Reading the interface of a RimM minibinder

A tyrosine on a strand, offering both an aromatic ring and a hydroxyl group, is the landmark of this site on RimM, a ribosome maturation factor from Clostridioides difficile. The starting binder, a 63-residue miniprotein, had no reliably predicted placement on it. Every structure and every effect on binding described here came from computation, with the outcomes resting on an interface score and no measurement.

Target: MKEKLTHFKVGQIVNTQGLKGEVRVYPLTDDIERFDELKDFYLGKDLNNKLAVEKVRYKGSMVIMKIKGIDSIEKAEKLKNKFMYVSREDSRELEEGEFFIADMIGMEVLTVDGKYVGILEDVLQYSANDVYVVKGEEDKEFMIPAIKKFVPTIDIDERKMIIDPIKGMID

Starting binder: QDYFLRRFRARDGDGEEDEEDEEIVALLEELDESQIRRAFEFVRDHGMSKKQFIKLLAYLANQ

Modelled complex:
Amino acid sequence: MKEKLTHFKVGQIVNTQGLKGEVRVYPLTDDIERFDELKDFYLGKDLNNKLAVEKVRYKGSMVIMKIKGIDSIEKAEKLKNKFMYVSREDSRELEEGEFFIADMIGMEVLTVDGKYVGILEDVLQYSANDVYVVKGEEDKEFMIPAIKKFVPTIDIDERKMIIDPIKGMID
Amino acid sequence: QDYFLRRFRARDGDGEEDEEDEEIVALLEELDESQIRRAFEFVRDHGMSKKQFIKLLAYLANQ
Repeated sequence: MKEKLTHFKVGQIVNTQGLKGEVRVYPLTDDIERFDELKDFYLGKDLNNKLAVEKVRYKGSMVIMKIKGIDSIEKAEKLKNKFMYVSREDSRELEEGEFFIADMIGMEVLTVDGKYVGILEDVLQYSANDVYVVKGEEDKEFMIPAIKKFVPTIDIDERKMIIDPIKGMID
Repeated sequence: QDYFLRRFRARDGDGEEDEEDEEIVALLEELDESQIRRAFEFVRDHGMSKKQFIKLLAYLANQ
């Protein structure tokens, strides 16, 4: 049984905003609209500092947030550069066919004929195409396009990804 | 370790693949490993549309 992360990083407070203690948050999640529903969050890795959200608004690619009890520039500045975390249970539910990337990392990667290739190290999400980064033996690294023909199976429960590579893709 | 809240939807393989995906597959089959690695590293570093990526792959295949 694989241990799953209990909390995810969703943003970083990067600056103050205005005179009344608002903060500017750089989103670190693809689920930006989740900030509309966010009631509280943990500030920092130790998860001991839980803060309540009063209001959220958006400015360009940034989230502008009013935090309960943070009512001056001086108080807001103390939060600068800190990371915001939410629990897994407070994250929006996954849609059908959707995964948290954190749950995919570490899966075994095998070919359709059962050959071991390596371990899934990351999923890169770019506009052109998504790419699985697989760390193999001897520090080899493989880039596998996230296209069904090349990756017929992703089994989160068995922690296995099955690939059907073309010649040259994994060596 | 600190994992960002990132979601990923794998494409369903039971239905139809789009025309651009099919073209990408055909072009990748013409490249060697080093060309494929360079192509995806370039996408990673610069970002581009699928149409631009297809042009890059076609360029590499004709070298």

Each variant was built on and compared with the best design so far, called the reference. Changes always refer to the binder.

1. R9I in the strand, R44E in the second helix and S49A in a loop together came out behind in the prediction. Neither this variant nor the start had a dependable pose, so contacts could not explain the result. The start remained the reference.

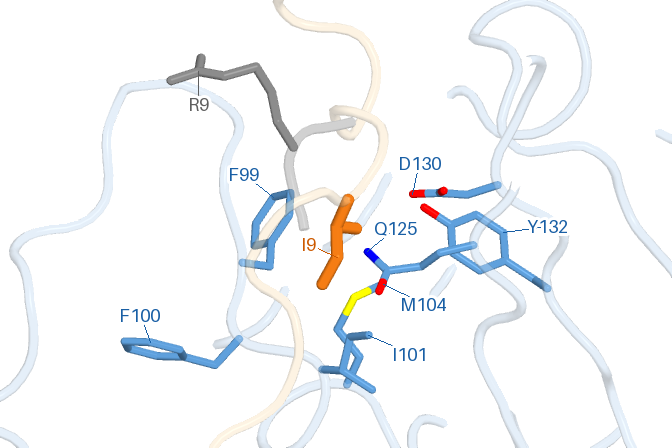
R9I near target F99, I101 and Y132, with the old side chain in gray, the new one in orange and target residues in blue. In every panel, a dashed line is a polar contact in that particular model; the description keeps to bonds found in a majority of the models.

2. L5E, in the loop before the strand, and F8S, within the strand, left the score about level. A pose did emerge: binder E5 formed a salt bridge with target R34, and binder S8 hydrogen-bonded to target D130 and Y132. Neither change was kept.

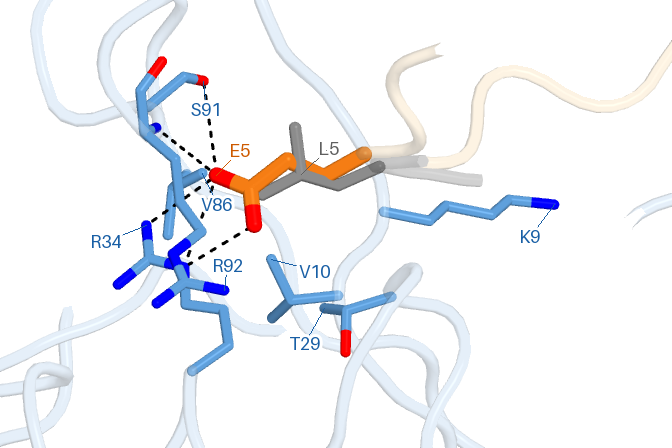
L5E with target K9, R34, S91 and R92.

3. L5E paired with the loop change M48L was superior by the score and became the reference. Binder E5 again met target R34, offering a complementary charge that leucine lacks. Binder L48 made backbone hydrogen bonds to target S127 and A128. With no reliable earlier pose to compare, the credit could not be divided.

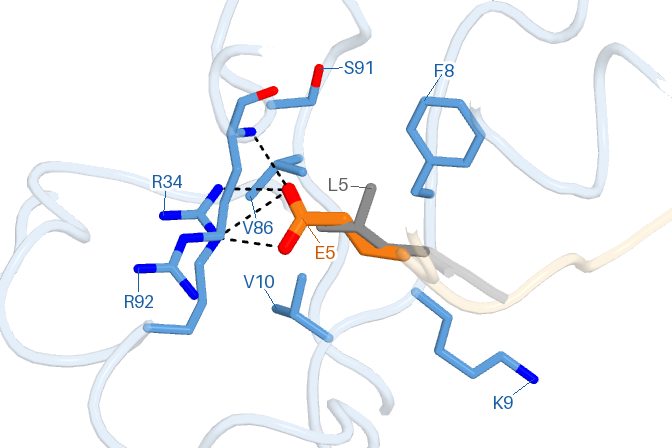
L5E with target F8, V10, R34 and S91.

4. With R9P, F40L and V43L, the modelled interaction got stronger, and all three were carried forward. In the second helix, residue 40 moved from target Y126, V131 and P145 to M143, P145 and M169, a greasy patch that plausibly suits leucine. Residue 43 traded target A128 for N129 and V131. The gain came even though proline gave up the arginine's salt bridges to target E95 and E98.

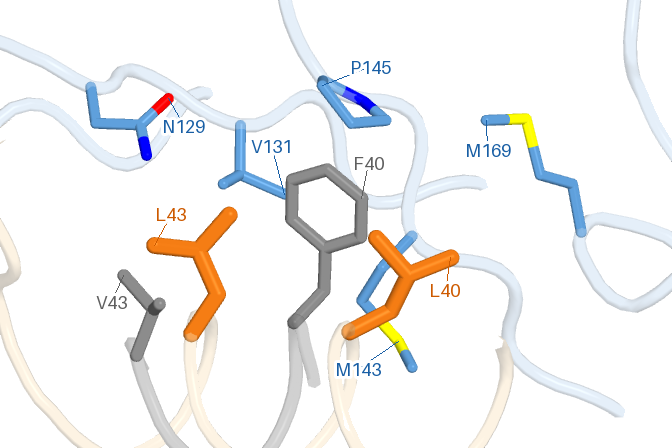
F40L and V43L with target V131, M143, P145 and M169, the old binder laid onto the new pose.

5. R7V and L28M were inferior by the score and were dropped. The arginine had formed a salt bridge with target D30; in a shifted pose, valine lay against target I101 and paired its backbone with F99. Methionine, in the first helix, kept the leucine's contacts with target F150 and I166. Either change could have caused the shift.

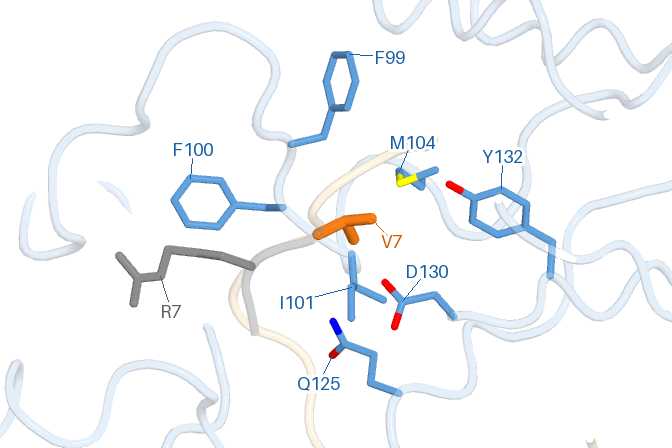
R7V with target F99, F100 and I101.

6. R11F, E33D and F53Y made little difference to the prediction, and the reference stood. Loop residue 11 exchanged a hydrogen bond to target A146 for broad packing that included F99, K148 and I154. Binder D33 still faced the like charge of target D171, while binder Y53 touched target A128. The added packing brought no net benefit, perhaps because contacts were lost elsewhere.

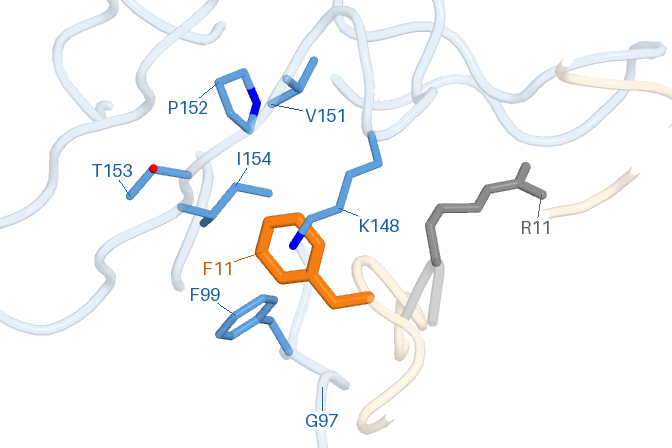
R11F with target F99, K148, P152 and I154.

7. R6A, D21W and R44K fell far behind in the prediction and were discarded. Binder R6 had paired with target I101, binder D21 had rested on target I147, and binder R44 had formed a salt bridge with target E141. Afterwards no trustworthy pose remained to show which change was responsible.

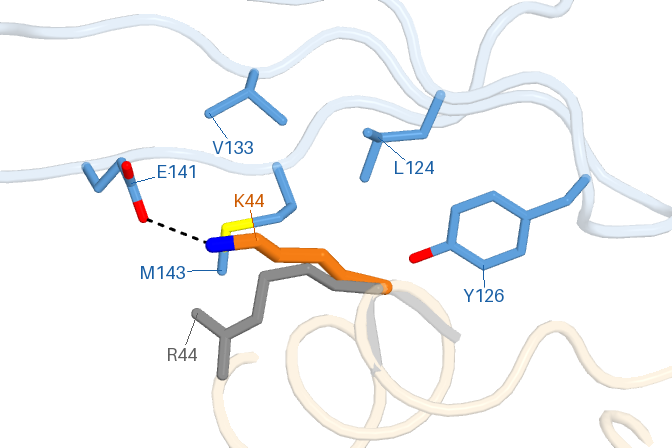
R44K with target L124, E141 and M143.

8. F8S and R37K strengthened the modelled interaction, giving a new reference. Phenylalanine had filled a site lined by target I101, M104, D130 and Y132. Serine kept the backbone pairing with target F99 and added hydrogen bonds to D130 and Y132, suggesting that a small hydroxyl suits this partly polar spot. Binder K37 packed against target G168, which arginine had only grazed, and may have contributed too.

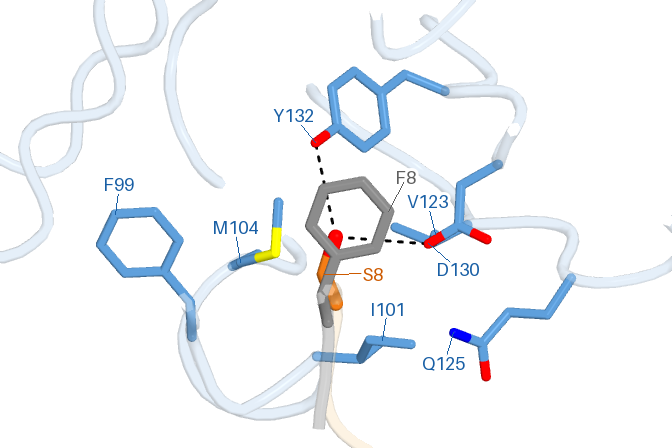
F8S with target F99, M104, D130 and Y132.

9. S8V, L28V and E33F were far inferior by the score and were not kept. Valine at 8, having no hydroxyl, lost the hydrogen bonds to target D130 and Y132, a plausible cost. Binder V28 still reached target F150 and I166. Binder F33 stayed on target G168, and removing the like charge beside target D171 did not rescue the combination.

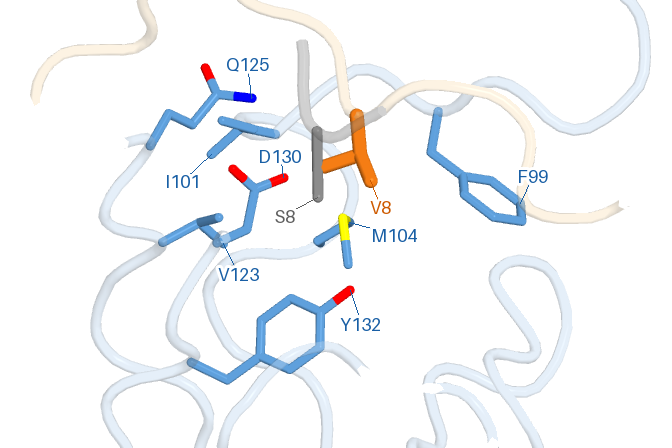
S8V with target I101, M104, D130 and Y132.

10. Y3E, A10P and R44A came out ahead in the prediction and entered the reference. Binder E3 retained the tyrosine's backbone pairing with target K9 and added a salt bridge to that lysine. Binder P10 extended the alanine's contact from target G97 to E98. Binder A44 settled against target V131 and M143 without the arginine's salt bridge to E141, so that bridge was evidently dispensable here.

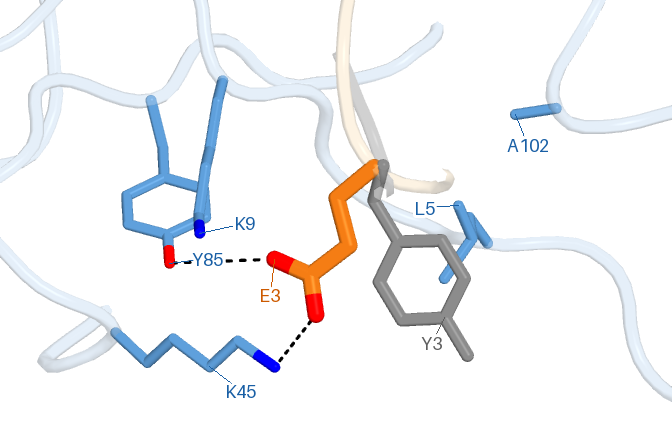
Y3E with target L5 and K9.

11. P9R, P10V and I36V were superior by the score, and this became the reference. Arginine, back at 9, replaced glancing contacts with a salt bridge to target E95 and a hydrogen bond to the E96 backbone. Valine at 10, which has the backbone NH that proline lacks, paired with target G97 and moved in among Y132, I147 and V151. Binder V36 kept target I166 and G168 but lost K167. The strand's end looked better anchored, though no change was tested alone.

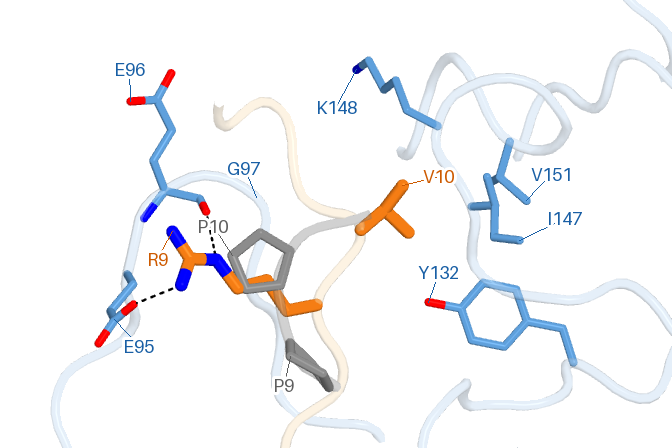
P10V and P9R with target E95, G97, Y132, I147 and V151.

12. The modelled interaction got much weaker with R6Y, D21G and L40M, which were rejected. Tyrosine kept the backbone pairing with target I101 but lost the arginine's hydrogen bonds to V123 and Q125. Glycine gave up the aspartate's hydrogen bond to target N129 and its packing on I147, and may also have loosened the first helix. Binder M40 no longer reached target M169.

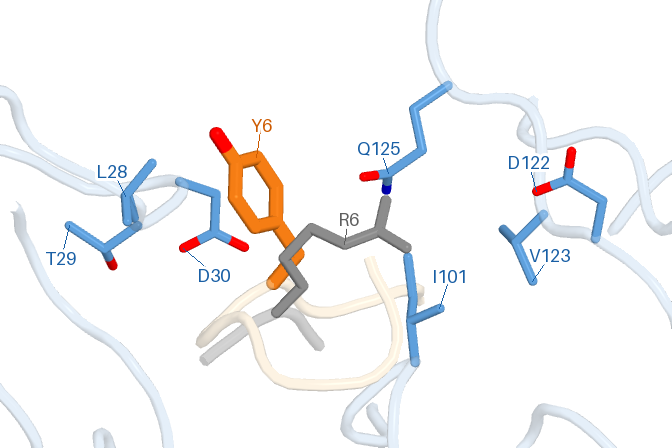
R6Y with target D30, I101, V123 and Q125.

13. F4L, L43G and L48Q came out behind in the prediction, leaving the reference in place. Binder L4 touched target K9 and L28 as phenylalanine had. Glycine at 43 lost the leucine's packing on target S127 and V131, and binder Q48 lost a backbone hydrogen bond to S127. A looser hold on that target loop was a likely cause.

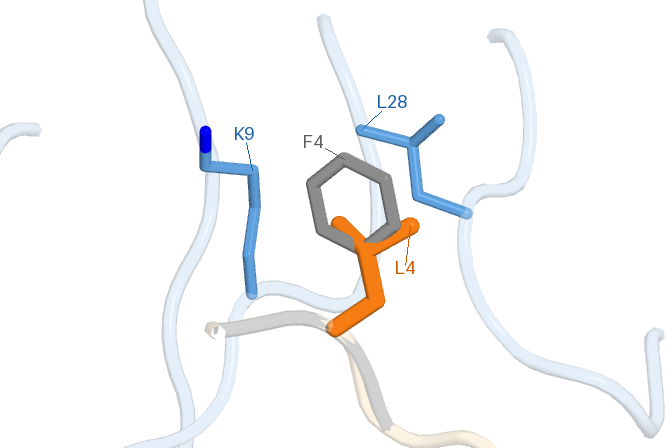
F4L with target K9 and L28.

14. F4I, R7V and D12N were about even by the score and were not adopted. Binder I4 kept target L28 but lost K9. Binder V7 surrendered salt bridges to target D30 and E98, yet kept its backbone hydrogen bonds and escaped the like charge of R92. Binder N12 similarly removed a like charge near target E96. These effects may have cancelled; unlike in variant 5, valine stayed in the arginine's site.

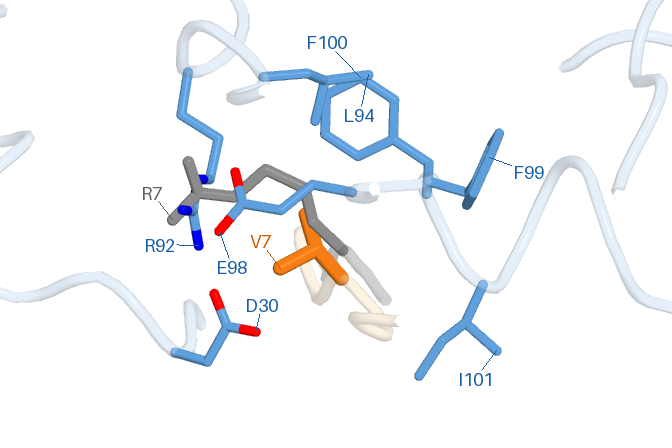
R7V with target D30, R92, E98 and F100.

15. V10P and R11G left the modelled interaction essentially unchanged, so the reference stayed. Proline lost the backbone bond to target G97 but still packed against I147, K148 and V151. Glycine, replacing an arginine that had hardly touched the target, made a backbone bond to target A146, possibly compensating.

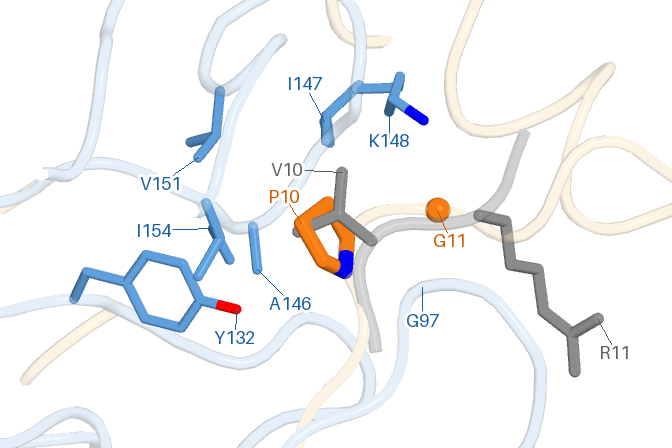
V10P and R11G with target G97, A146, I147 and V151.

16. S8V, V25F and A44L landed far behind in the prediction and were set aside. Binder F25 kept the contacts with target K149 and F150, while binder L44 kept target V131 and M143 and added a backbone bond to Y126. Residue 8 again lost its hydrogen bonds to target D130 and Y132. That repeat made S8V the main suspect, although the two bulkier side chains could share the blame.

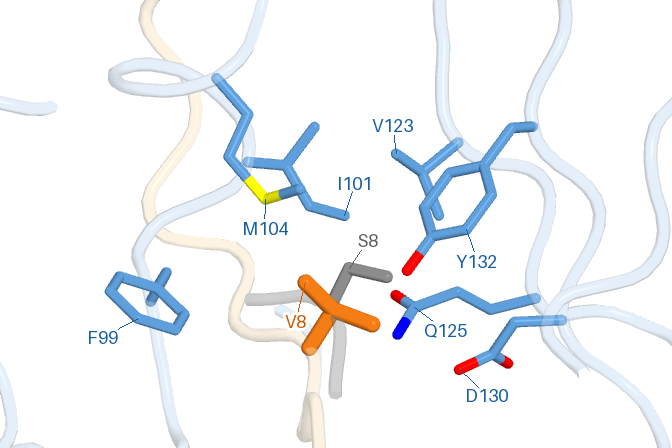
S8V with target F99, D130 and Y132.

17. With F4W, E33R and S49R, the score held roughly steady, and none was retained. Binder W4 kept target K9 and L28, and residue 49 still only brushed target A128. Binder R33 turned a like-charge encounter with target D171 into a salt bridge, for no net gain, perhaps because pairing with the target's last residue counts for little.

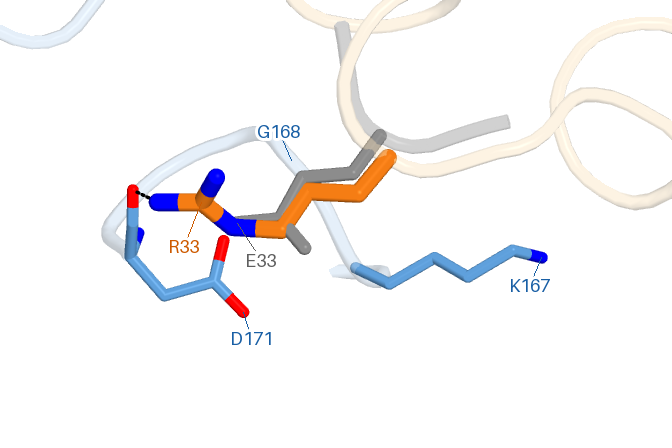
E33R with target K167, G168 and D171.

18. D21Q, E33L and L48R made the modelled interaction much weaker and were dropped. Binder Q21 still touched target I147 but lost the hydrogen bond to N129. Binder L33 kept target G168 and lost D171, while binder R48 preserved the backbone bonds to target S127 and A128. Like W and G before it, Q at 21 came with a large loss, hinting that the short aspartate mattered.

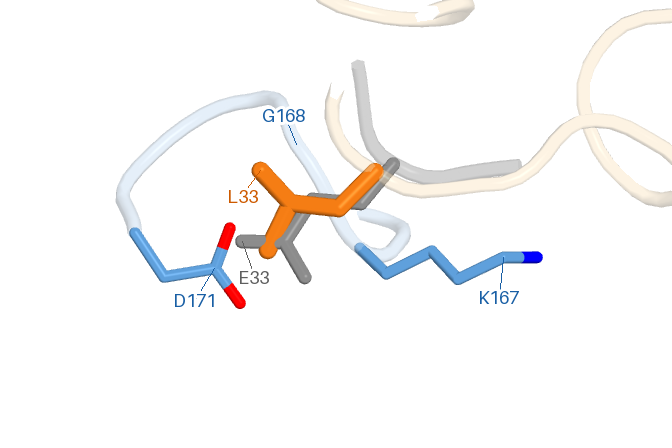
E33L with target G168 and D171.

19. D2H and R6T tied with the reference in the prediction and were not taken up. Histidine packed against target I105, whereas aspartate had made only faint contacts. Threonine lost the arginine's hydrogen bonds to target V123 and Q125 but kept the backbone pairing with I101. Those lost bonds alone were therefore unlikely to explain variant 12.

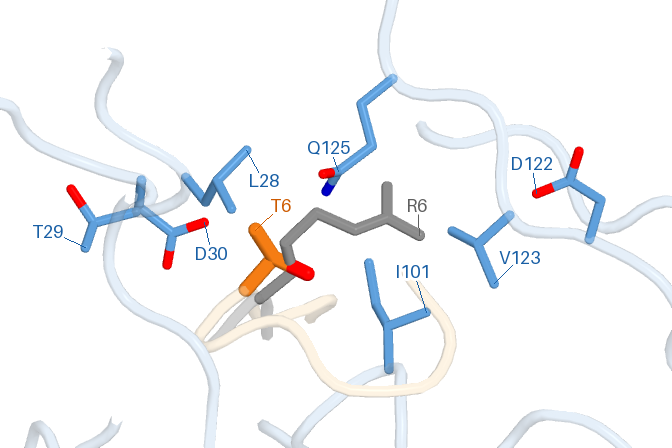
R6T with target I101, V123 and Q125.

Variant 11 was the best design overall, far superior to the start by the score and with a confidently predicted interface. It differed from the start by Y3E, L5E, F8S, A10V, I36V, R37K, F40L, V43L, R44A and M48L.

Final binder: QDEFERRSRVRDGDGEEDEEDEEIVALLEELDESQVKRALEFLADHGLSKKQFIKLLAYLANQ

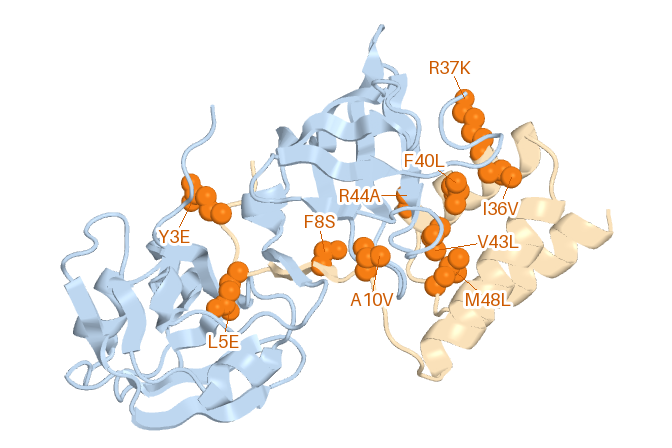
The whole final complex, with the target in pale blue, the binder in pale orange and side chains that differ from the start as orange spheres.

The predictions favored a binder whose residues 3 to 10 lay extended along the target, pairing backbones with target K9, I101, F99 and G97. Along that stretch they favored glutamates at binder 3 and 5, facing target K9 and R34, a small hydroxyl at 8 for target D130 and Y132, and arginine at 9 for target E95. Valine or proline could occupy binder 10, against target I147 and V151.

In the helices, the favored set was aspartate at binder 21 beside target N129, leucine at 28 on target F150, and leucines at 40 and 43 with alanine at 44 over target V131, M143, P145 and M169. Leucine at binder 48 lay along target S127 and A128. Binder positions 4, 11 and 49 looked more forgiving.

The predictions argued against valine at binder 8, replacing binder D21, L28 or L48, glycine at 43, and hydrophobic residues at 33, where either charge was tolerated. Because changes always came in groups, each of these preferences remains an inference.